What stands out on the surface this binder has to cover? It is a lysine on a mostly helical face, with glutamines, an arginine and several greasy residues around it. The target is the addiction module component from Hydrotalea, and the chain used here may be only one domain of it. The binder is a nanobody, which reaches the target with three loops, CDR1, CDR2 and CDR3. Every structure and every outcome below is computed, a model's own estimate of how well the two surfaces fit. Nothing was measured, so whether any of these designs really binds is unknown.

Target sequence: MSLFTEETLILYLYQETEPKLTREIEAALEDDIFLQEKLKMLQRSIKQLERLKNQSKLPREESVKSILAYAKKHAKK
Starting nanobody sequence: QVQLVESGGGLVQAGGSLRLSCAASGIVHVIDEMGWYRQAPGKERELVAGIDIIEDSTYYADSVKGRFTISRDNAKNTVYLQMNSLKPEDTAVYYCAASPAGRRGELYWGQGTQVTVSS

How do the two sides meet at the start? Residues are counted straight along each chain, not by an antibody numbering scheme. The lysine is target K47. Binder E33 in CDR1 and D52 in CDR2 each form a salt bridge with it, and D32 packs against it. I54 in CDR2 covers target Q43, R44 and K47. In CDR1, I27, H29 and V30 lie over Y12, Q15, E26 and L29. CDR3 reaches Q15 through R103 and Y108, and E50 through R104. Each mutant below is compared with the template, meaning the best design so far.

What happens when CDR1 takes G26I/I27M/I31Y? Predicted affinity is far lower, and the template stays as it was. There, I27 packs on target Q15 and E26, while G26 and I31 make only slight contact, with E26 and Q43. The new side chains cannot be placed with confidence, so their contacts can't be read. Size may matter, since isoleucine at 26 and tyrosine at 31 are much bulkier than what they replace. The mutations came together, so none can be blamed alone.

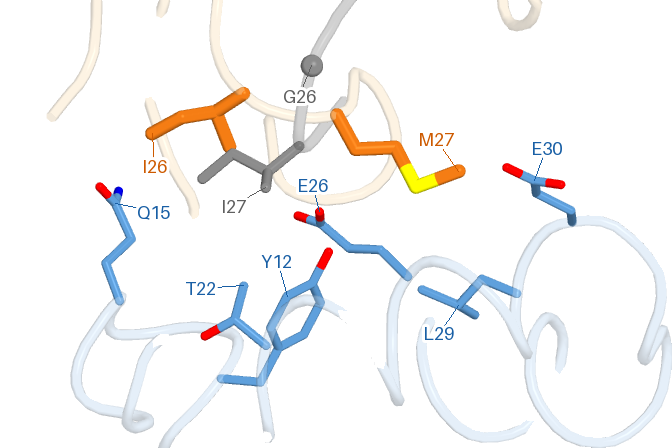
I27M and G26I in close-up, old side chains gray and new ones orange, with target residues Y12, Q15, T22, E26, L29 and E30 in blue. Dashes in these pictures mark polar contacts in a single prediction; the text follows the consensus of the predictions, so the two can differ.

Does I27H/Y108T, one mutation in CDR1 and one in CDR3, suit the same region? The mutant ranks lower, so it is not carried forward. In the template I27 packs on target Q15 and E26, and Y108 hydrogen-bonds to Q15. Neither replacement is placed reliably. Threonine is much shorter than tyrosine and may no longer reach Q15, but the pair can't be separated.

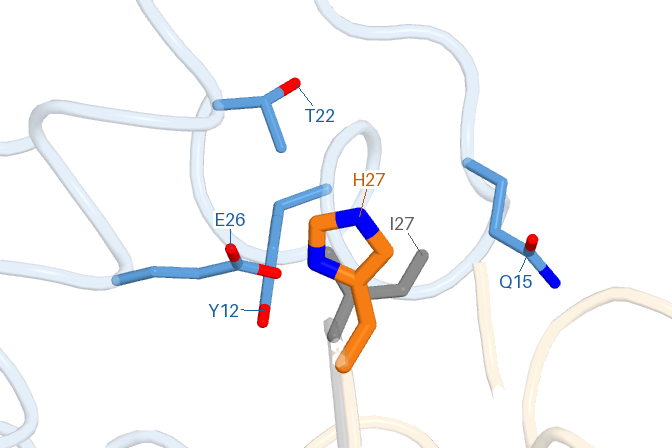
I27H in close-up, with target residues Y12, Q15, T22 and E26.

What if CDR3 is changed at two places, P100R/R104P? This mutant comes out ahead in the prediction and becomes the new template. P100 only grazed target Q15. R100 packs on Q15, and its side chain hydrogen-bonds to the backbone of Y12 and L13. R104 gives up its packing on E50, and P104 has no steady contact. The pose also shifts: H29 moves from Y12 to Q36, V30 gains a backbone hydrogen bond to Q43, and A101 settles on Q43. I27 loses Q15, and Y108 loses its hydrogen bond there. Arginine's long, polar side chain is a plausible source of the gain, though the pair was never split.

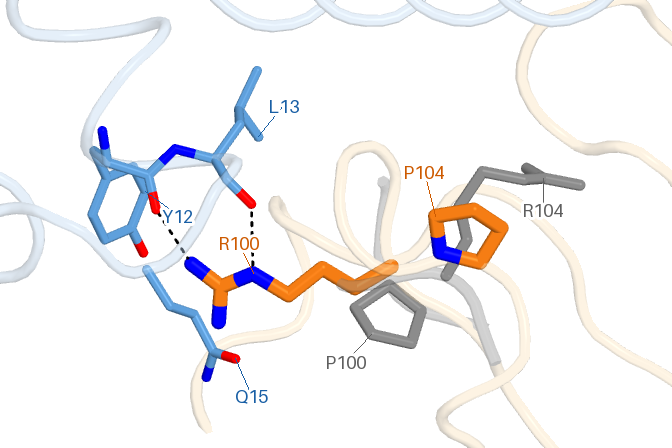
P100R and R104P in close-up, the old binder laid onto the new pose, with target residues Y12, L13 and Q15.

Can a near twin replace the isoleucine in CDR2, as I54L? Predicted affinity is lower, and I54 stays. In the current template I54 packs on target K40, Q43, R44 and K47, whereas L54 keeps only Q43 and R44. Around it, E33 packs on K47, D52 forms a salt bridge with R51 and P104 packs on E50, but D32 loses its packing on K47. Leucine is the same size and just as greasy, so its different branching probably matters. This was a single mutation, so the drop belongs to it, at least in this template.

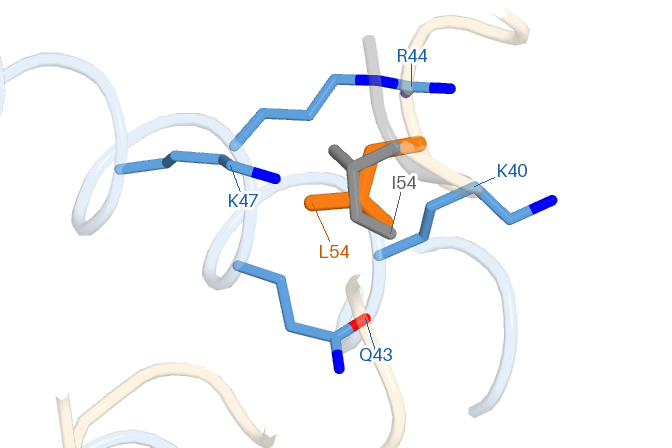
I54L in close-up, with target residues K40, Q43, R44 and K47.

How does CDR1 respond to I27F/D32E? The pair is predicted to be strongly deleterious, and the template is unchanged. I27 packs on target E26, while D32 packs on K47 and forms a salt bridge with it. The model does not settle on a position for either new side chain. Glutamate keeps the negative charge, so lost charge is not the explanation. The extra length at 32 or the bulk of phenylalanine at 27 may fit poorly.

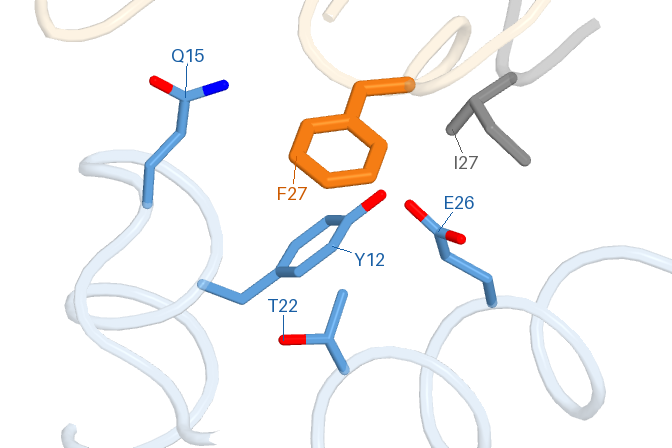
I27F in close-up, with target residues Y12, Q15, T22 and E26.

And if D32E comes with different partners, as I31F/D32E/L107M? This mutant ranks far lower and is dropped. I31 has only slight contact with target Q43, D32 holds K47 by packing and a salt bridge, and L107 in CDR3 has no steady contact. Again the new side chains have no dependable position. A longer acid at 32 may sit badly against K47, but the partners leave that unproven.

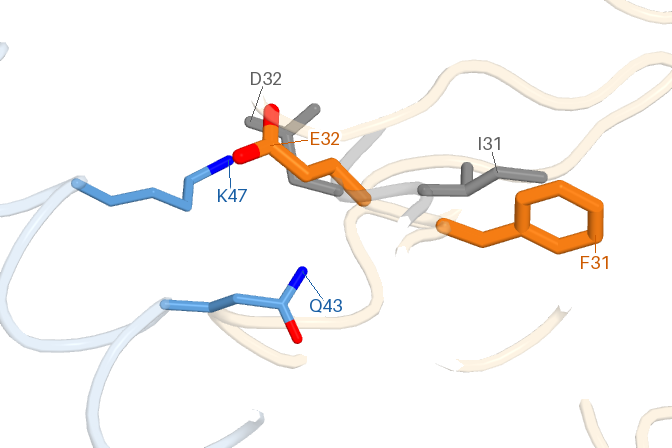
D32E and I31F in close-up, with target residues Q43 and K47.

What does proline do at the edge of CDR1, as I27P? It is predicted to stabilize the complex, and P27 joins the template. Its own contact is the same as before, packing on target E26. Elsewhere, A101 in CDR3 now also packs on I46. Those contacts hardly account for the gain. Proline is rigid, so it may help hold the loop in shape. As the only mutation made, it earns the credit.

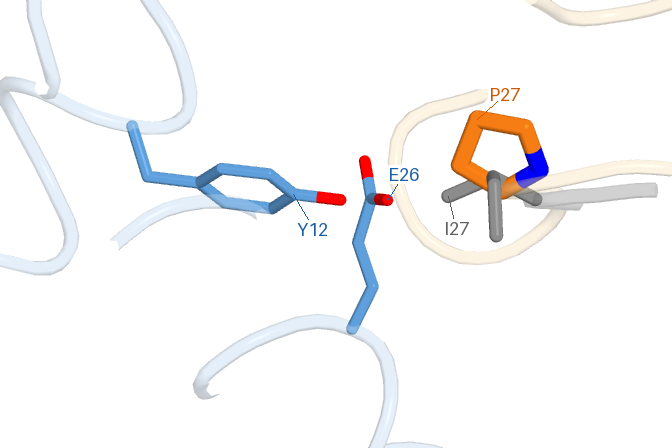
I27P in close-up, with target residues Y12 and E26.

Does a positive charge in CDR3 help when it arrives as D32T/G102K/R103Q? Predicted affinity is far lower, and none of the three is kept. T32 leaves target K47 and packs on Q43. K102, where glycine made only slight contact, packs on Y14 and forms a salt bridge with E16. R103 had packed on Y14 and Q15 and hydrogen-bonded to Q15, while Q103 holds nothing steadily. The pose shifts, E55 pairs with R44 and R100 hydrogen-bonds to Q15, but P27 loses E26, H29 loses Q36 and I54 loses K47. The new charge pairs probably do not repay the lost packing.

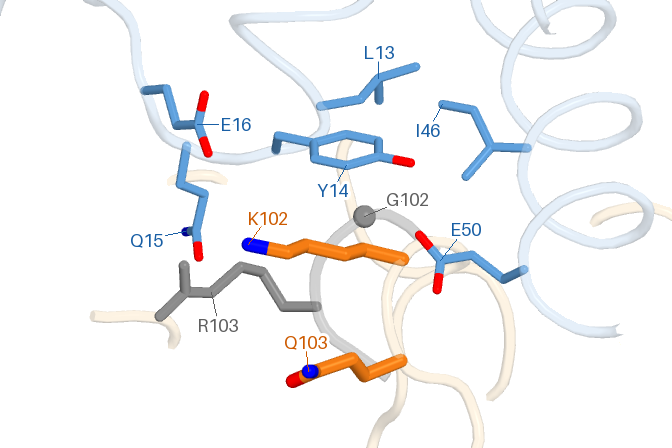
G102K and R103Q in close-up, with target residues L13, Y14, Q15, E16, I46 and E50.

What if G102K is joined instead by a change to the acid facing the lysine, E33N/G102K? The mutant is predicted to destabilize the complex badly, so the template holds. E33 has a salt bridge with target K47, and N33 barely reaches it. K102 makes only slight contact with Y14 and E50. The pose shifts, bringing D52 and E55 onto K47, while A101 trades Q43 and I46 for Y14 and I54 loses its backbone hydrogen bond to R44. Asparagine is neutral and cannot answer the lysine's charge, which is a likely part of the loss.

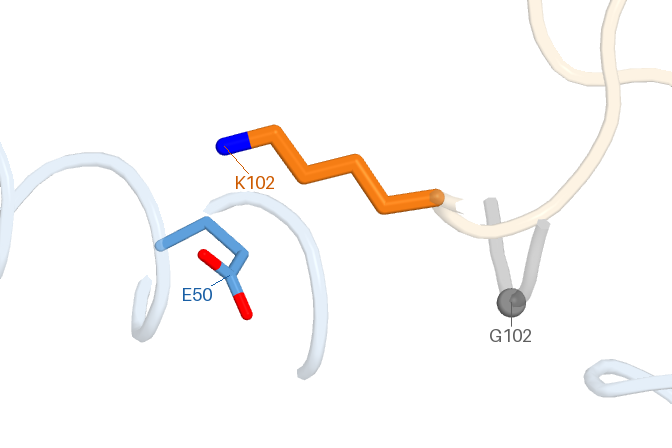
G102K in close-up, the old binder laid onto the new pose, with target residue E50.

Can glutamines take over greasy positions, as in V30I/I54Q/A101Q? This mutant falls far behind in the prediction and goes no further. V30 packs on target Y12 and L13, with a backbone hydrogen bond to Q43. I54 covers K40, Q43, R44 and K47, and A101 packs on Q43 and I46. None of the replacements is confidently placed. Glutamine is polar and probably a poor stand-in for greasy packing at 54 and 101, though the separate effects are unknown.

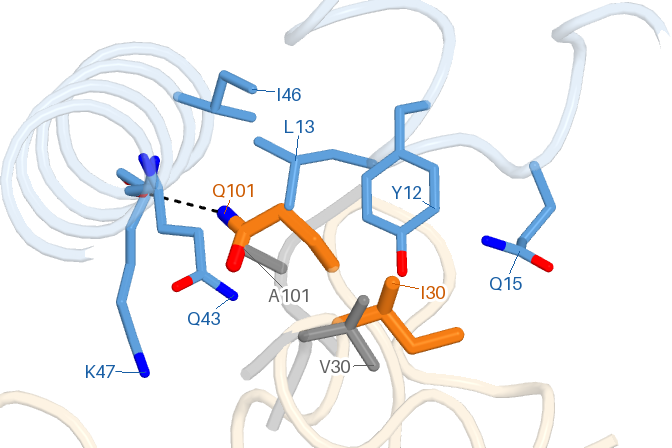
A101Q and V30I in close-up, with target residues Y12, L13, Q15, Q43, I46 and K47.

Is a slightly larger greasy residue useful in CDR3, as A101V? On its own it is predicted to be neutral, and the template keeps A101. V101 still packs on target Q43 and I46 and adds K47. The pose shifts, D52 forms a salt bridge with R51, and R100 loses its hydrogen bond to the backbone of Y12. The extra greasy surface may simply be offset by that lost bond.

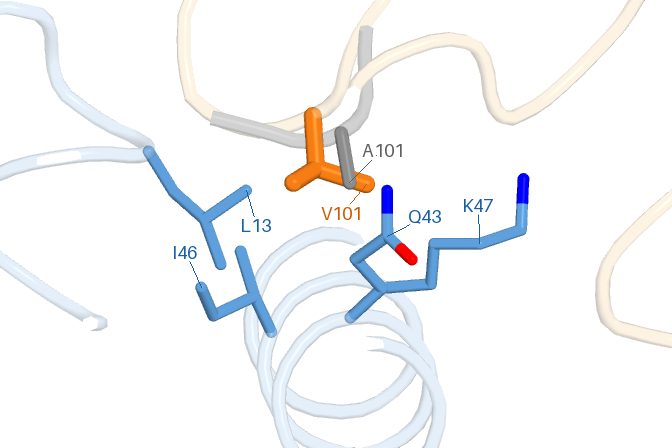
A101V in close-up, with target residues L13, Q43, I46 and K47.

What follows from D52S/G102F/P104T, which touches both CDR2 and CDR3? The mutant ranks far lower, and the template stands. D52 has a salt bridge with target K47, but S52 scarcely touches it. F102 packs on Y14, I46 and I67, where glycine did little. P104 made slight contact with E50, and T104 has no steady partner. As the pose shifts, D32 loses K47 and A101 loses Q43 and I46. Serine carries no charge to pair with the lysine, a likely cost that the new aromatic packing does not visibly make up.

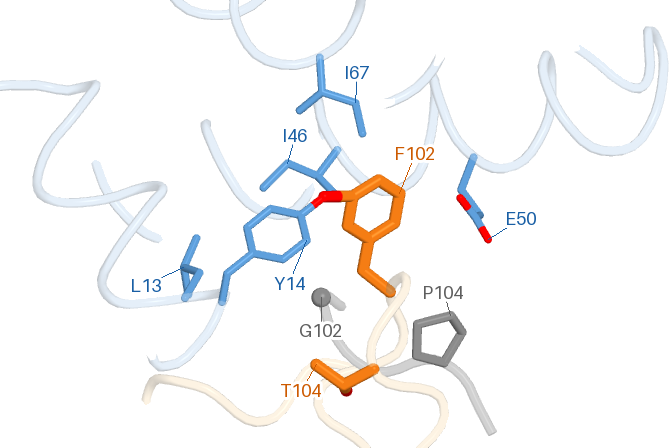
G102F and P104T in close-up, with target residues L13, Y14, I46, E50 and I67.

Do some of these residues behave differently in company, as D32T/I54L/A101V? Predicted affinity is higher, and all three enter the template. T32 gives up target K47 and packs on Q43. L54 packs on Q43 and R44 and keeps its backbone hydrogen bond to R44, but loses K40 and K47. V101 packs on Q43, I46 and K47. G102 gains a backbone hydrogen bond to E50, while R100 loses the one to the backbone of Y12. With E33 and D52 still facing K47, the acid at 32 may be dispensable. I54L alone was behind and A101V alone was neutral, so the gain belongs to the combination.

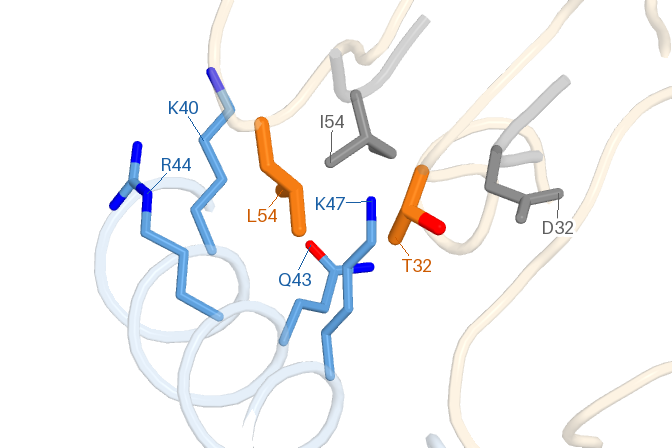
I54L and D32T in close-up, with target residues K40, Q43, R44 and K47.

Can an acid replace the histidine of CDR1, in H29D/P104L/L107F? The mutant is predicted to be highly deleterious, and H29 remains. H29 packs on target L29 and Q36, its side chain hydrogen-bonds to the backbone of L29, and its own backbone bonds to Q43. P104 packs on E50, and L107 touches nothing steadily. The model offers no trustworthy placement for the replacements. Aspartate is smaller and charged, so it probably covers L29 poorly, but the other mutations may share the blame.

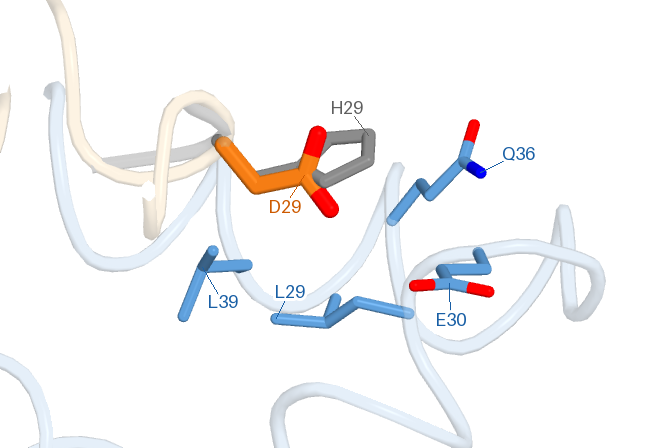
H29D in close-up, the variant laid onto the earlier design's pose, with target residues L29, E30, Q36 and L39.

Would large aromatics fill out CDR3, as V30T/G102W/P104Y? Predicted affinity drops a long way, and the template is kept. T30 packs on target Y12 and L13 and has a backbone hydrogen bond to Q43, so that position looks well served. W102 packs on Y14 and Q15 but loses glycine's backbone hydrogen bond to E50. Y104 trades packing on E50 for slight contact with N54 and R60. The pose shifts, and R100 and R103 lose their hydrogen bonds to the backbone of L13 and to Q15. The bulk of the aromatics may push CDR3 out of place.

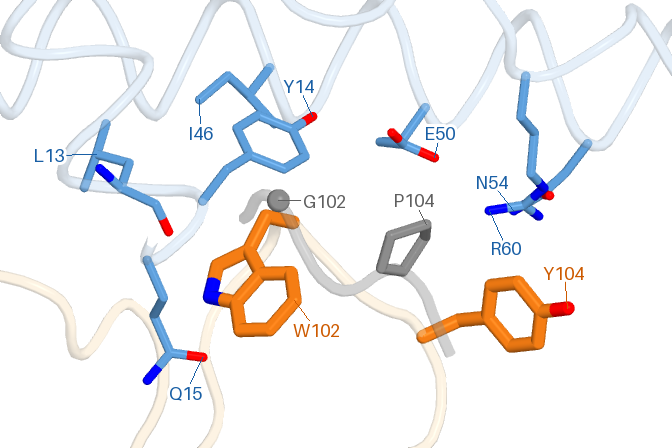
G102W and P104Y in close-up, with target residues L13, Y14, Q15, I46, E50, N54 and R60.

Does the neighbor of the CDR2 contacts matter, as I53L? The prediction sees no real difference, and I53 stays. Neither side chain has a steady contact with the target, and the swap keeps both size and greasiness, so a neutral result is unsurprising.

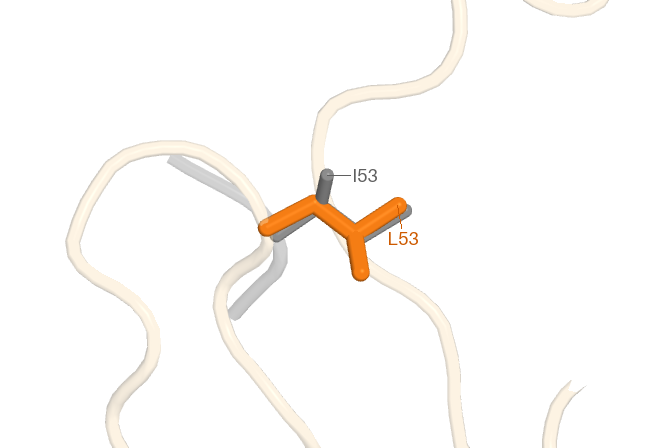
I53L in close-up, with no target residue close enough to be drawn.

What if lysines enter CDR3 at two places, as G102K/R103Q/P104K? The mutant ranks higher and becomes the template. K102 packs on target Y14 and I46, and its backbone hydrogen-bonds to Q15 and E50, though its charge lies close to that of K53. Q103 has no steady contact, so R103's hydrogen bond to Q15 is gone. K104 leaves E50 and packs on Q15. The pose shifts. Lysine's long, partly greasy chain may help at these positions, but G102K sat in far weaker mutants before, so its value seems to depend on its surroundings.

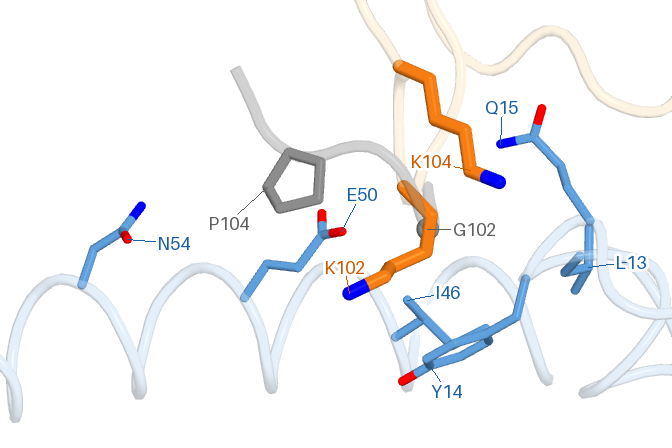
G102K and P104K in close-up, with target residues L13, Y14, Q15, I46, E50 and N54.

Which design leads overall? It is this latest template, which is predicted to bind far better than the starting nanobody and has a confidently modelled interface. It carries I27P, D32T, I54L, P100R, A101V, G102K, R103Q and R104K.

Final nanobody sequence: QVQLVESGGGLVQAGGSLRLSCAASGPVHVITEMGWYRQAPGKERELVAGIDILEDSTYYADSVKGRFTISRDNAKNTVYLQMNSLKPEDTAVYYCAASRVKQKGELYWGQGTQVTVSS

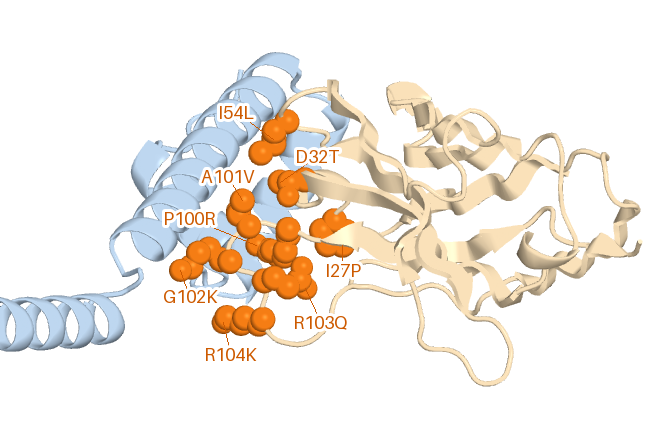
The whole final complex, target pale blue and binder pale orange, with the side chains that differ from the start as orange spheres.

So what does this target want from a binder? The predictions favor negative charge facing K47, from E33 and D52. Mutants that neutralized either one fell far behind, though always alongside other changes. Position 32 can give up its acid for threonine in the right company, while glutamate there appeared only in mutants that ranked far lower.

In the rest of CDR1, they favor proline at 27, the clearest single gain, and histidine at 29, which covers L29 and Q36. Methionine, histidine and phenylalanine at 27 all came in mutants that lost ground.

Over Q43, R44 and K47, greasy side chains are favored at 54 and 101. Leucine at 54 paid off only together with T32 and V101, and glutamines at 54 and 101 are best avoided. Position 53 makes no steady contact and tolerates a swap.

In CDR3, arginine at 100 suits Q15 and the nearby backbone of L13. Lysines at 102 and 104 are favored as a set with Q103, not as a rule, and K102 still sits near the like charge of K53. Phenylalanine and tryptophan at 102 found packing, yet their mutants ranked far lower, so new contact alone is a poor guide.